User: The target is the small ribosomal subunit protein bS16c from Gracilaria tenuistipitata var. liui.

Target sequence: MLKIRLKRFGRKRQPSYRIIVIDSRKPRDGRPIEEIGFYSPLNNKSKINLIQVKKRIYQGAQPTKKVQQIISQFEKQN

Starting binder: SEREARAHLLMILSLIRNGDYEEALDSFRDFIRDPEYMRIARNNPRLRRYFRRIRRALREYLEAEARSQ

This is the structural model for those sequences.
Amino acid sequence: MLKIRLKRFGRKRQPSYRIIVIDSRKPRDGRPIEEIGFYSPLNNKSKINLIQVKKRIYQGAQPTKKVQQIISQFEKQN
Amino acid sequence: SEREARAHLLMILSLIRNGDYEEALDSFRDFIRDPEYMRIARNNPRLRRYFRRIRRALREYLEAEARSQ
Repeated sequence: MLKIRLKRFGRKRQPSYRIIVIDSRKPRDGRPIEEIGFYSPLNNKSKINLIQVKKRIYQGAQPTKKVQQIISQFEKQN
Repeated sequence: SEREARAHLLMILSLIRNGDYEEALDSFRDFIRDPEYMRIARNNPRLRRYFRRIRRALREYLEAEARSQ
């Protein structure tokens, strides 16, 4: 079961999140299958590989509610 | 910095509002590991209020999860 979720990174950096694809049955701190973008809440900026995101969703990956919001915002602005 | 701590806490609250509790837990754990963020949250009343709200919501989530097992 694949999920697309946010993972926080960098203690010294502004609060930033990687957008990752993971197997929900594996440990949460394990290596992600793929990193498909990032999101910075400080300035509300994101960079997303939309082709790969859509491919993973088509394959049955389930994005969290927050990831869905970030993707929608990115699509509207690009 | 204080702006970064605020952005972090507001993001965690947004995750909680969306029901993304596991991501909120991950982010909250990272926040409390950073001594500067903890100092800022203790010394800024508004950020302290956000911090307490997050802690309460996540505690309630964890207690509810424990009851359902």

Model: Every structure and every effect on binding here is predicted by computation, not measured.

User: The first candidate carries A7Q and H8F in the binder's first helix. Ala7 touches target Leu42, while His8 lies against target Arg8 and Pro15 and hydrogen-bonds to the arginine. What happens?

Model: It is an equally good predicted binder, so the starting design remains the parent. Gln7 and Phe8 touch the same target residues, without the hydrogen bond, which suggests that bond is dispensable.

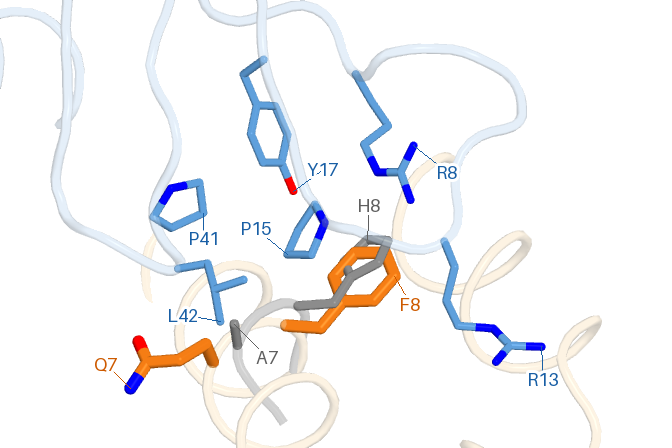
H8F and A7Q near target Arg8, Pro15 and Leu42, with old side chains gray, new ones orange and target residues blue. Only one of the repeated predictions is pictured each time, with dashes for its possible hydrogen bonds; the text goes by what most predictions agree on, which may be fewer bonds.

User: What about H8D with N18S? Asn18, also in the first helix, touches target Lys65 and hydrogen-bonds to target Gln69.

Model: This is a better predicted binder and becomes the parent. Asp8 forms a salt bridge with target Arg8, and Ser18 meets target Lys66, hydrogen-bonding to its backbone. Pairing an acid with arginine plausibly helps, though either mutation could be responsible.

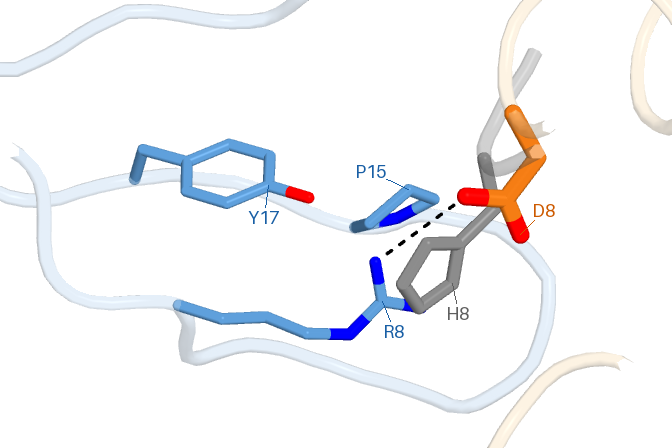
H8D with target Arg8, Pro15 and Tyr17.

User: D20A changes the loop after that helix, where Asp20 only grazes target Arg5 and Leu6. How does it fare?

Model: It is a poorer predicted binder, and the parent stays. Ala20 has no lasting contact with the target. Such faint contacts hardly explain the loss; the aspartate may support the loop or complement the target's positive charge.

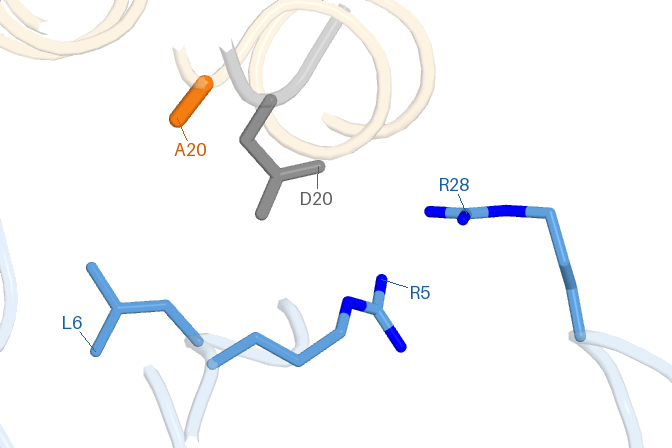
D20A with target Arg5, Leu6 and Arg28.

User: In the binder's second helix, Asp30 rests against target Arg8 and forms a salt bridge with it. What does D30Q do?

Model: The candidate is neither a better nor a poorer predicted binder and is set aside. Gln30 keeps the contact, with a hydrogen bond replacing the salt bridge, so a charge seems unnecessary here.

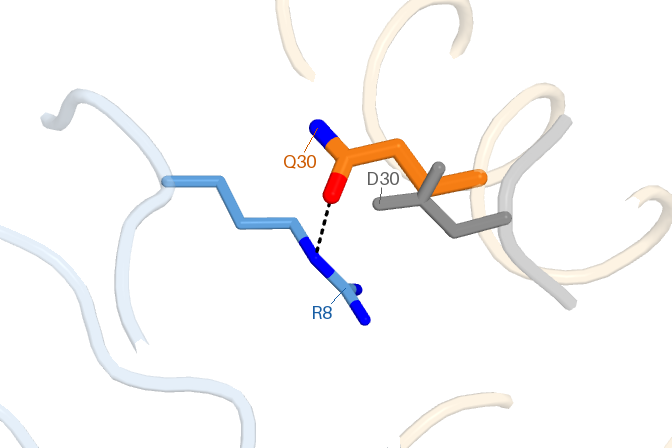
D30Q beside target Arg8.

User: And E23Y with D30E? Glu23, in the second helix, forms salt bridges with target Arg5 and Arg28, touches target Leu6, Lys7, Arg8 and Tyr17, and hydrogen-bonds to that Arg8's backbone.

Model: The result is a far poorer predicted binder, with no reliable placement on the target, so both are dropped. Replacing a well-connected acid with a bulky ring is the likelier cause, although the longer acid at 30 may contribute.

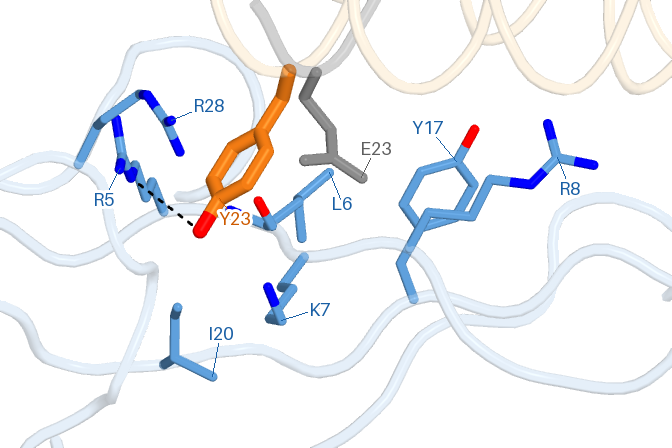
E23Y among target Arg5, Lys7, Arg8, Tyr17 and Arg28.

User: Next come M11W and S27Q. Met11 nestles among target Tyr17, Tyr39, Pro41 and Lys66, while Ser27 touches target Arg8 and hydrogen-bonds to Tyr17.

Model: Together they make a much poorer predicted binder, and the parent stands. The prediction cannot settle on a bound arrangement. Both side chains grow, so crowding around target Tyr17 is a reasonable guess, without singling out either.

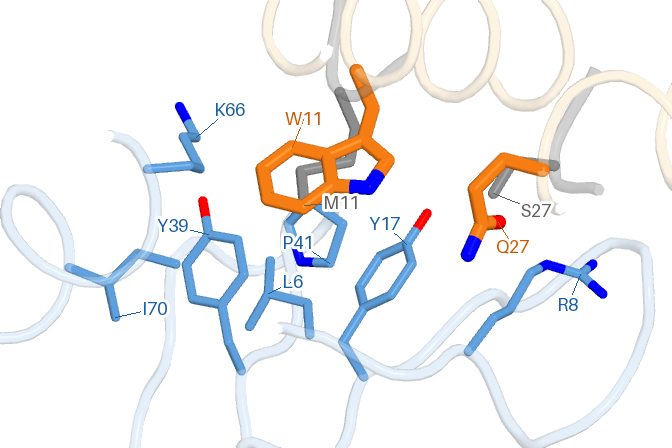
M11W and S27Q with target Arg8, Tyr17, Tyr39, Pro41 and Lys66.

User: What about S14M with D26V? Ser14 touches target Lys66, and Asp26, in the second helix, forms salt bridges with target Lys7 and Arg28.

Model: This candidate is a poorer predicted binder and is not kept. Met14 still reaches the lysine, but Val26 makes no sustained target contact. The missing salt bridges probably matter most.

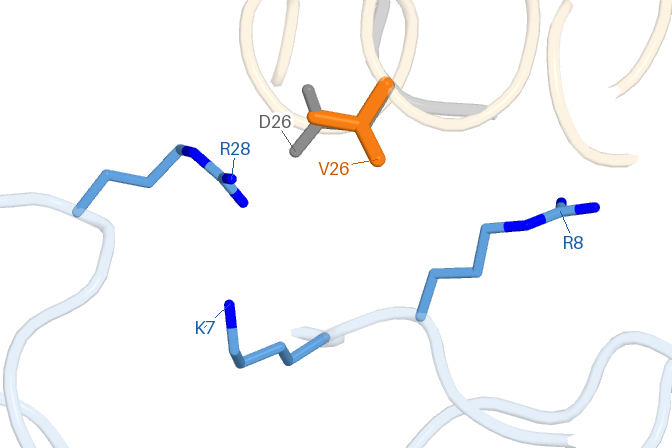
D26V with target Lys7, Arg8 and Arg28.

User: Suppose A7Q is paired with E23D, changing the alanine beside target Leu42 and the glutamate that bridges target Arg5 and Arg28.

Model: That gives a comparable predicted binder, leaving the parent in place. Gln7 adds contacts with target Pro15 and Pro41, including a hydrogen bond to the latter's backbone. Asp23 keeps both salt bridges but loses the glutamate's other contacts. Charge may count more than reach at 23, unless the two mutations offset each other.

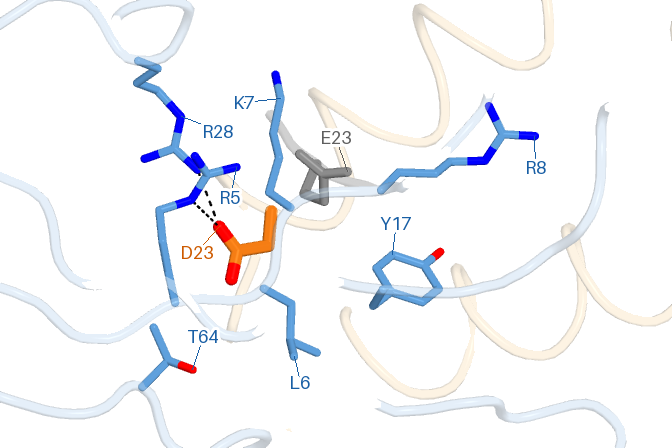
E23D with target Arg5, Arg8, Tyr17 and Arg28.

User: How about E4R with E23P? Glu4, early in the first helix, touches target Leu42, and Glu23 has its salt bridges to target Arg5 and Arg28.

Model: The pair yields a poorer predicted binder and is discarded. Arg4 still touches the leucine, but Pro23 only brushes target Arg5 and Leu6, and binder Asp26 loses its bridge to target Arg28. Proline removes the charge and may disturb the helix, while the added arginine may suit this basic target badly.

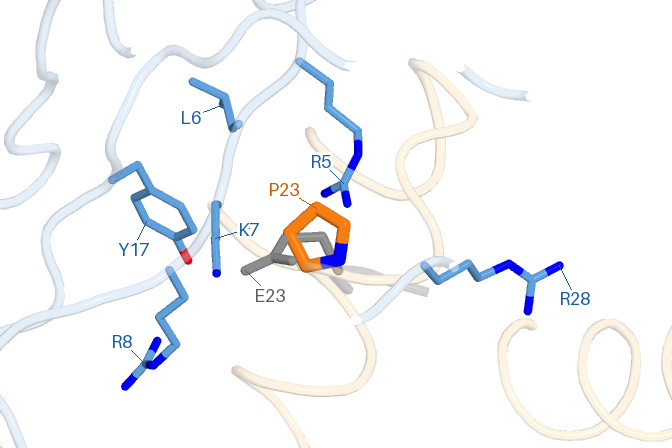
E23P with target Arg5, Leu6, Lys7 and Arg28.

User: Now D30I with Y37Q. Asp30 pairs with target Arg8, and Tyr37, in the binder's third helix, lies against target Arg13.

Model: Here the candidate is a better predicted binder, and it takes over as parent. Ile30 sits against target Arg8 and Lys12, while Gln37 keeps the Arg13 contact. Arginine and lysine have long hydrocarbon stems, which isoleucine may cover well, though the gain belongs to the pair.

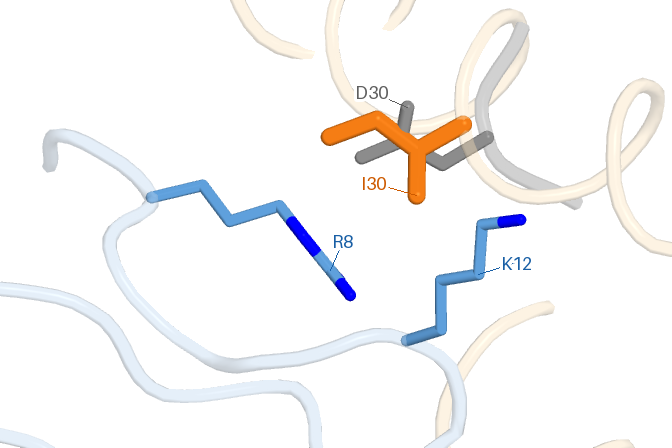
D30I with target Arg8 and Lys12.

User: What if R3L comes with I30D? Arg3 touches target Leu42 and hydrogen-bonds to its backbone, and Ile30 has those contacts with target Arg8 and Lys12.

Model: It is a far poorer predicted binder, so the parent is retained. The binder settles differently: Leu3 only skims target Pro15 and Leu42, Asp30 pairs with target Arg28, and binder Met11 and Ser14 leave target Lys66. Losing either the hydrogen bond or the nonpolar contact could have unseated it.

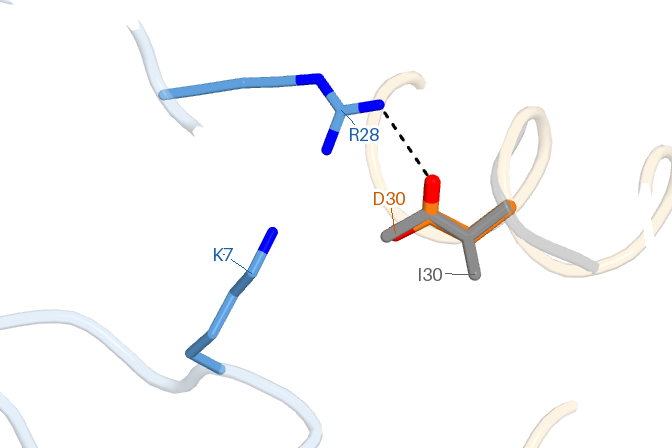
I30D with target Lys7 and Arg28, the old binder overlaid on the new pose.

User: Consider E23W with D26Y. In this parent both acids form salt bridges with target Lys7 and Arg28. Glu23 also pairs with target Arg5, and Asp26 lies near the similarly charged target Asp29.

Model: This makes a much poorer predicted binder, with no trustworthy bound structure, and neither is kept. Two large rings probably fit badly where acids met a cluster of positive charges.

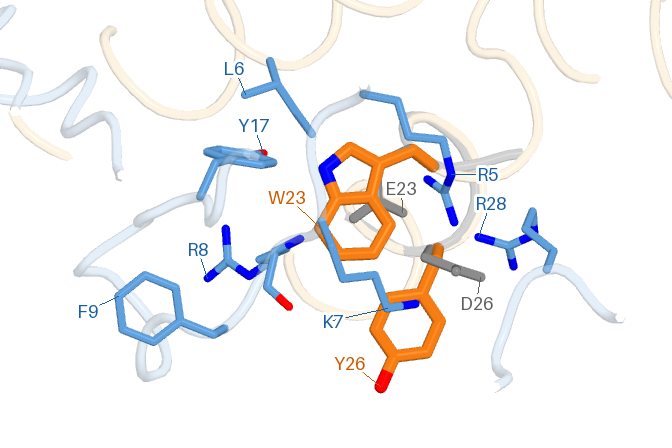
E23W and D26Y near target Arg5, Lys7 and Arg28, the variant overlaid on the earlier design's pose.

User: E22D and E36D shorten two binder acids. Glu22 touches target Arg28, and Glu36 touches target Arg13. What follows?

Model: The candidate is about as good a predicted binder as the parent, which stays. Both contacts persist, and Asp36 adds a salt bridge to target Arg13 without evident benefit. Either length of acid seems acceptable.

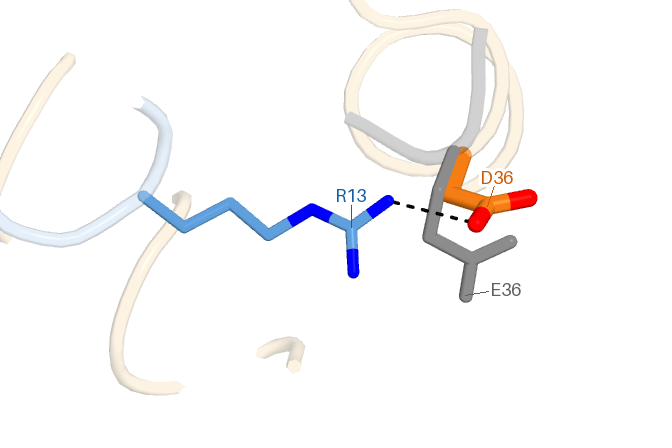
E36D beside target Arg13.

User: What does S27A do alone? Ser27, in the second helix, hydrogen-bonds to target Tyr17.

Model: It produces a far better predicted binder, the new parent. Ala27 fits against target Arg8 and Tyr17. Elsewhere, binder Leu15 and Asp20 engage target Lys66, while Ser14 loses its contact there and Ser18 its hydrogen bond. A small nonpolar side chain probably suits this spot better than a hydroxyl, which is costly to strip of water, and alanine also favors a helix.

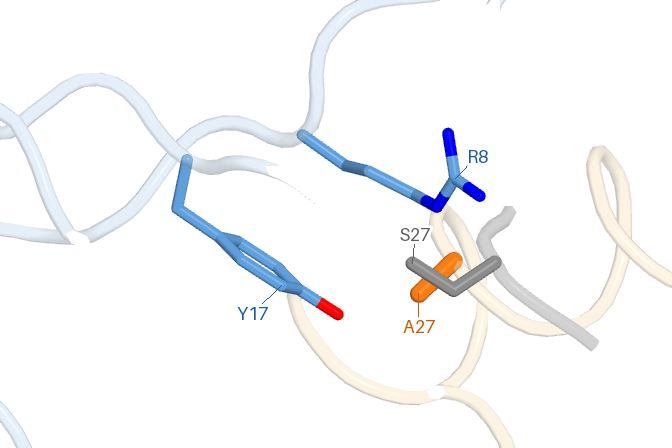
S27A with target Arg8 and Tyr17.

User: And D8A with I30D? Asp8 has its salt bridge to target Arg8 and touches target Pro15, while Ile30 now meets target Arg8 and Gly10.

Model: That candidate is a far poorer predicted binder and goes no further. Ala8 loses hold of the target, although Asp30 forms its own bridge to target Arg8. Apparently an acid at 30 cannot replace what Asp8 and Ile30 provide together.

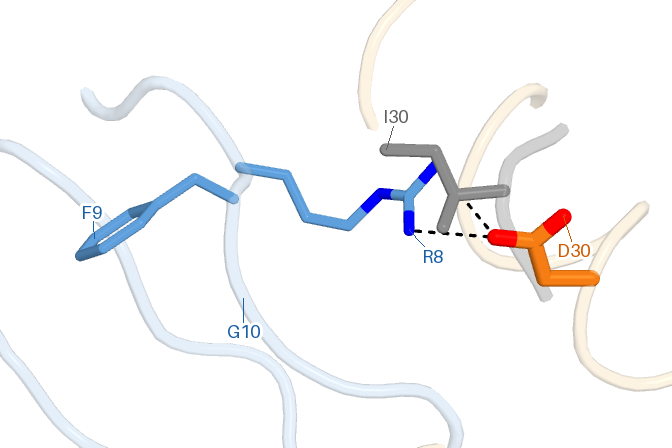
I30D with target Arg8, Phe9 and Gly10.

User: How about D26S by itself? Asp26 forms a salt bridge with target Arg28.

Model: The parent is kept, as this is a much poorer predicted binder. Ser26 makes no consistent target contact, the binder moves, and its Leu15 and Asp20 lose target Lys66. This lone mutation suggests that the acid anchors the whole arrangement, consistent with the valine and tyrosine candidates.

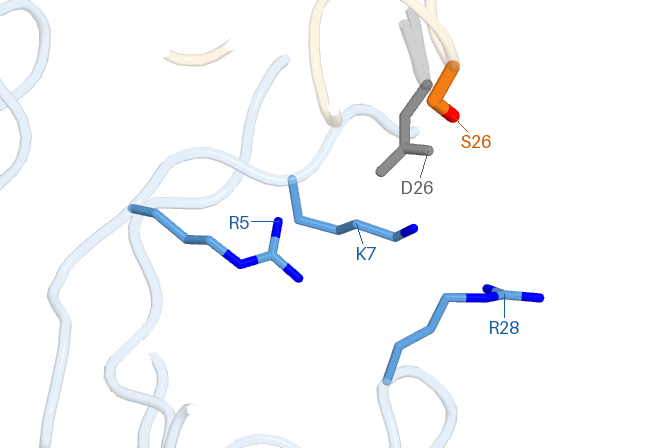
D26S with target Arg5, Lys7 and Arg28.

User: What of D8Y with R29F? Asp8 pairs with target Arg8, while binder Arg29 sits near another positive charge, target Arg28.

Model: A far poorer predicted binder results, with no dependable docking, and both are left behind. Any relief of repulsion at 29 seems outweighed. The lost salt bridge at 8 may matter, but phenylalanine was tolerated there in the starting design, so ring size alone is a doubtful explanation.

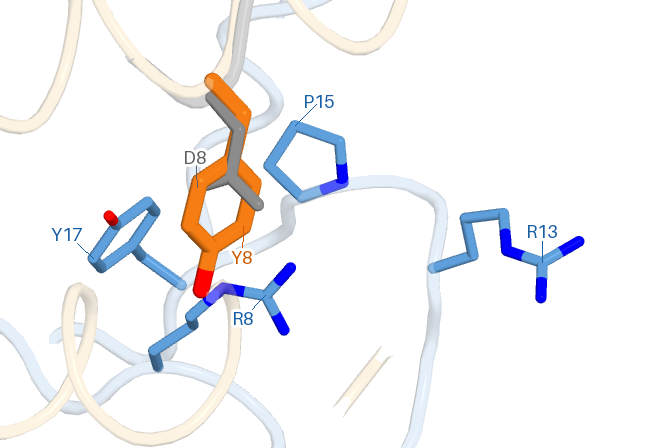
D8Y near target Arg8, Arg13 and Pro15, the variant overlaid on the earlier design's pose.

User: And A7L with E36R? Ala7 touches target Leu42, and Glu36 touches target Arg13.

Model: This is a much poorer predicted binder, so the parent holds. Leu7 keeps the leucine contact, but Arg36 puts a positive charge beside target Arg13. Since position 7 accepted glutamine earlier, repulsion is the likelier cause, though it is not isolated.

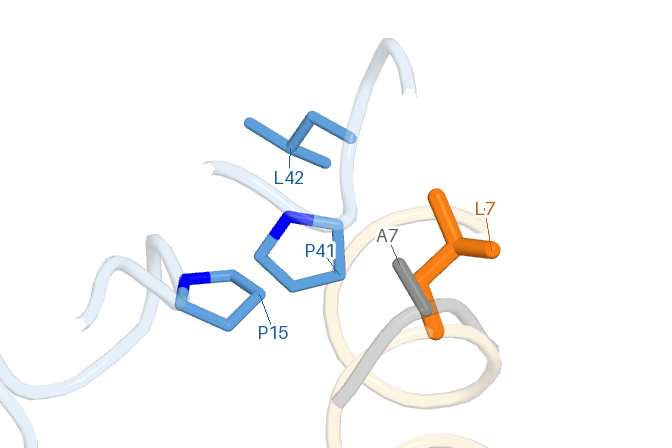
A7L with target Pro15, Pro41 and Leu42.

User: Which design is best overall, and what does this target want?

Model: The best carries H8D, N18S, S27A, D30I and Y37Q. It is a far better predicted binder than the start, with a confidently modelled interface.

Final binder: SEREARADLLMILSLIRSGDYEEALDAFRIFIRDPEQMRIARNNPRLRRYFRRIRRALREYLEAEARSQ

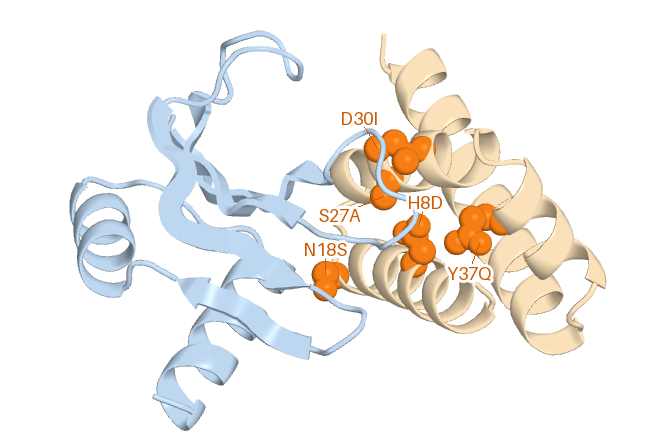
The final complex, with the target pale blue, the binder pale orange and side chains that differ from the start as orange spheres.

The predictions favor acids facing the target's basic residues, around a compact nonpolar center. The clearest single effects support an acid at binder position 26, facing target Arg28, and alanine at 27, against target Arg8 and Tyr17. Asp20 in the loop is also worth keeping.

Paired mutations give less certain support for aspartate at 8 and isoleucine at 30, both beside target Arg8, and for either acid at 23, near target Arg5. Met11 sits among target Tyr17, Tyr39, Pro41 and Lys66, with binder Leu15 alongside, though neither is tested alone. Positions 22 and 36 accept either acid.

The predictions disfavor removing the acid at 26 and, more tentatively, large rings at 11, 23 or 26, proline at 23, a longer side chain at 27, a return to aspartate at 30, and positive charge facing target Arg13.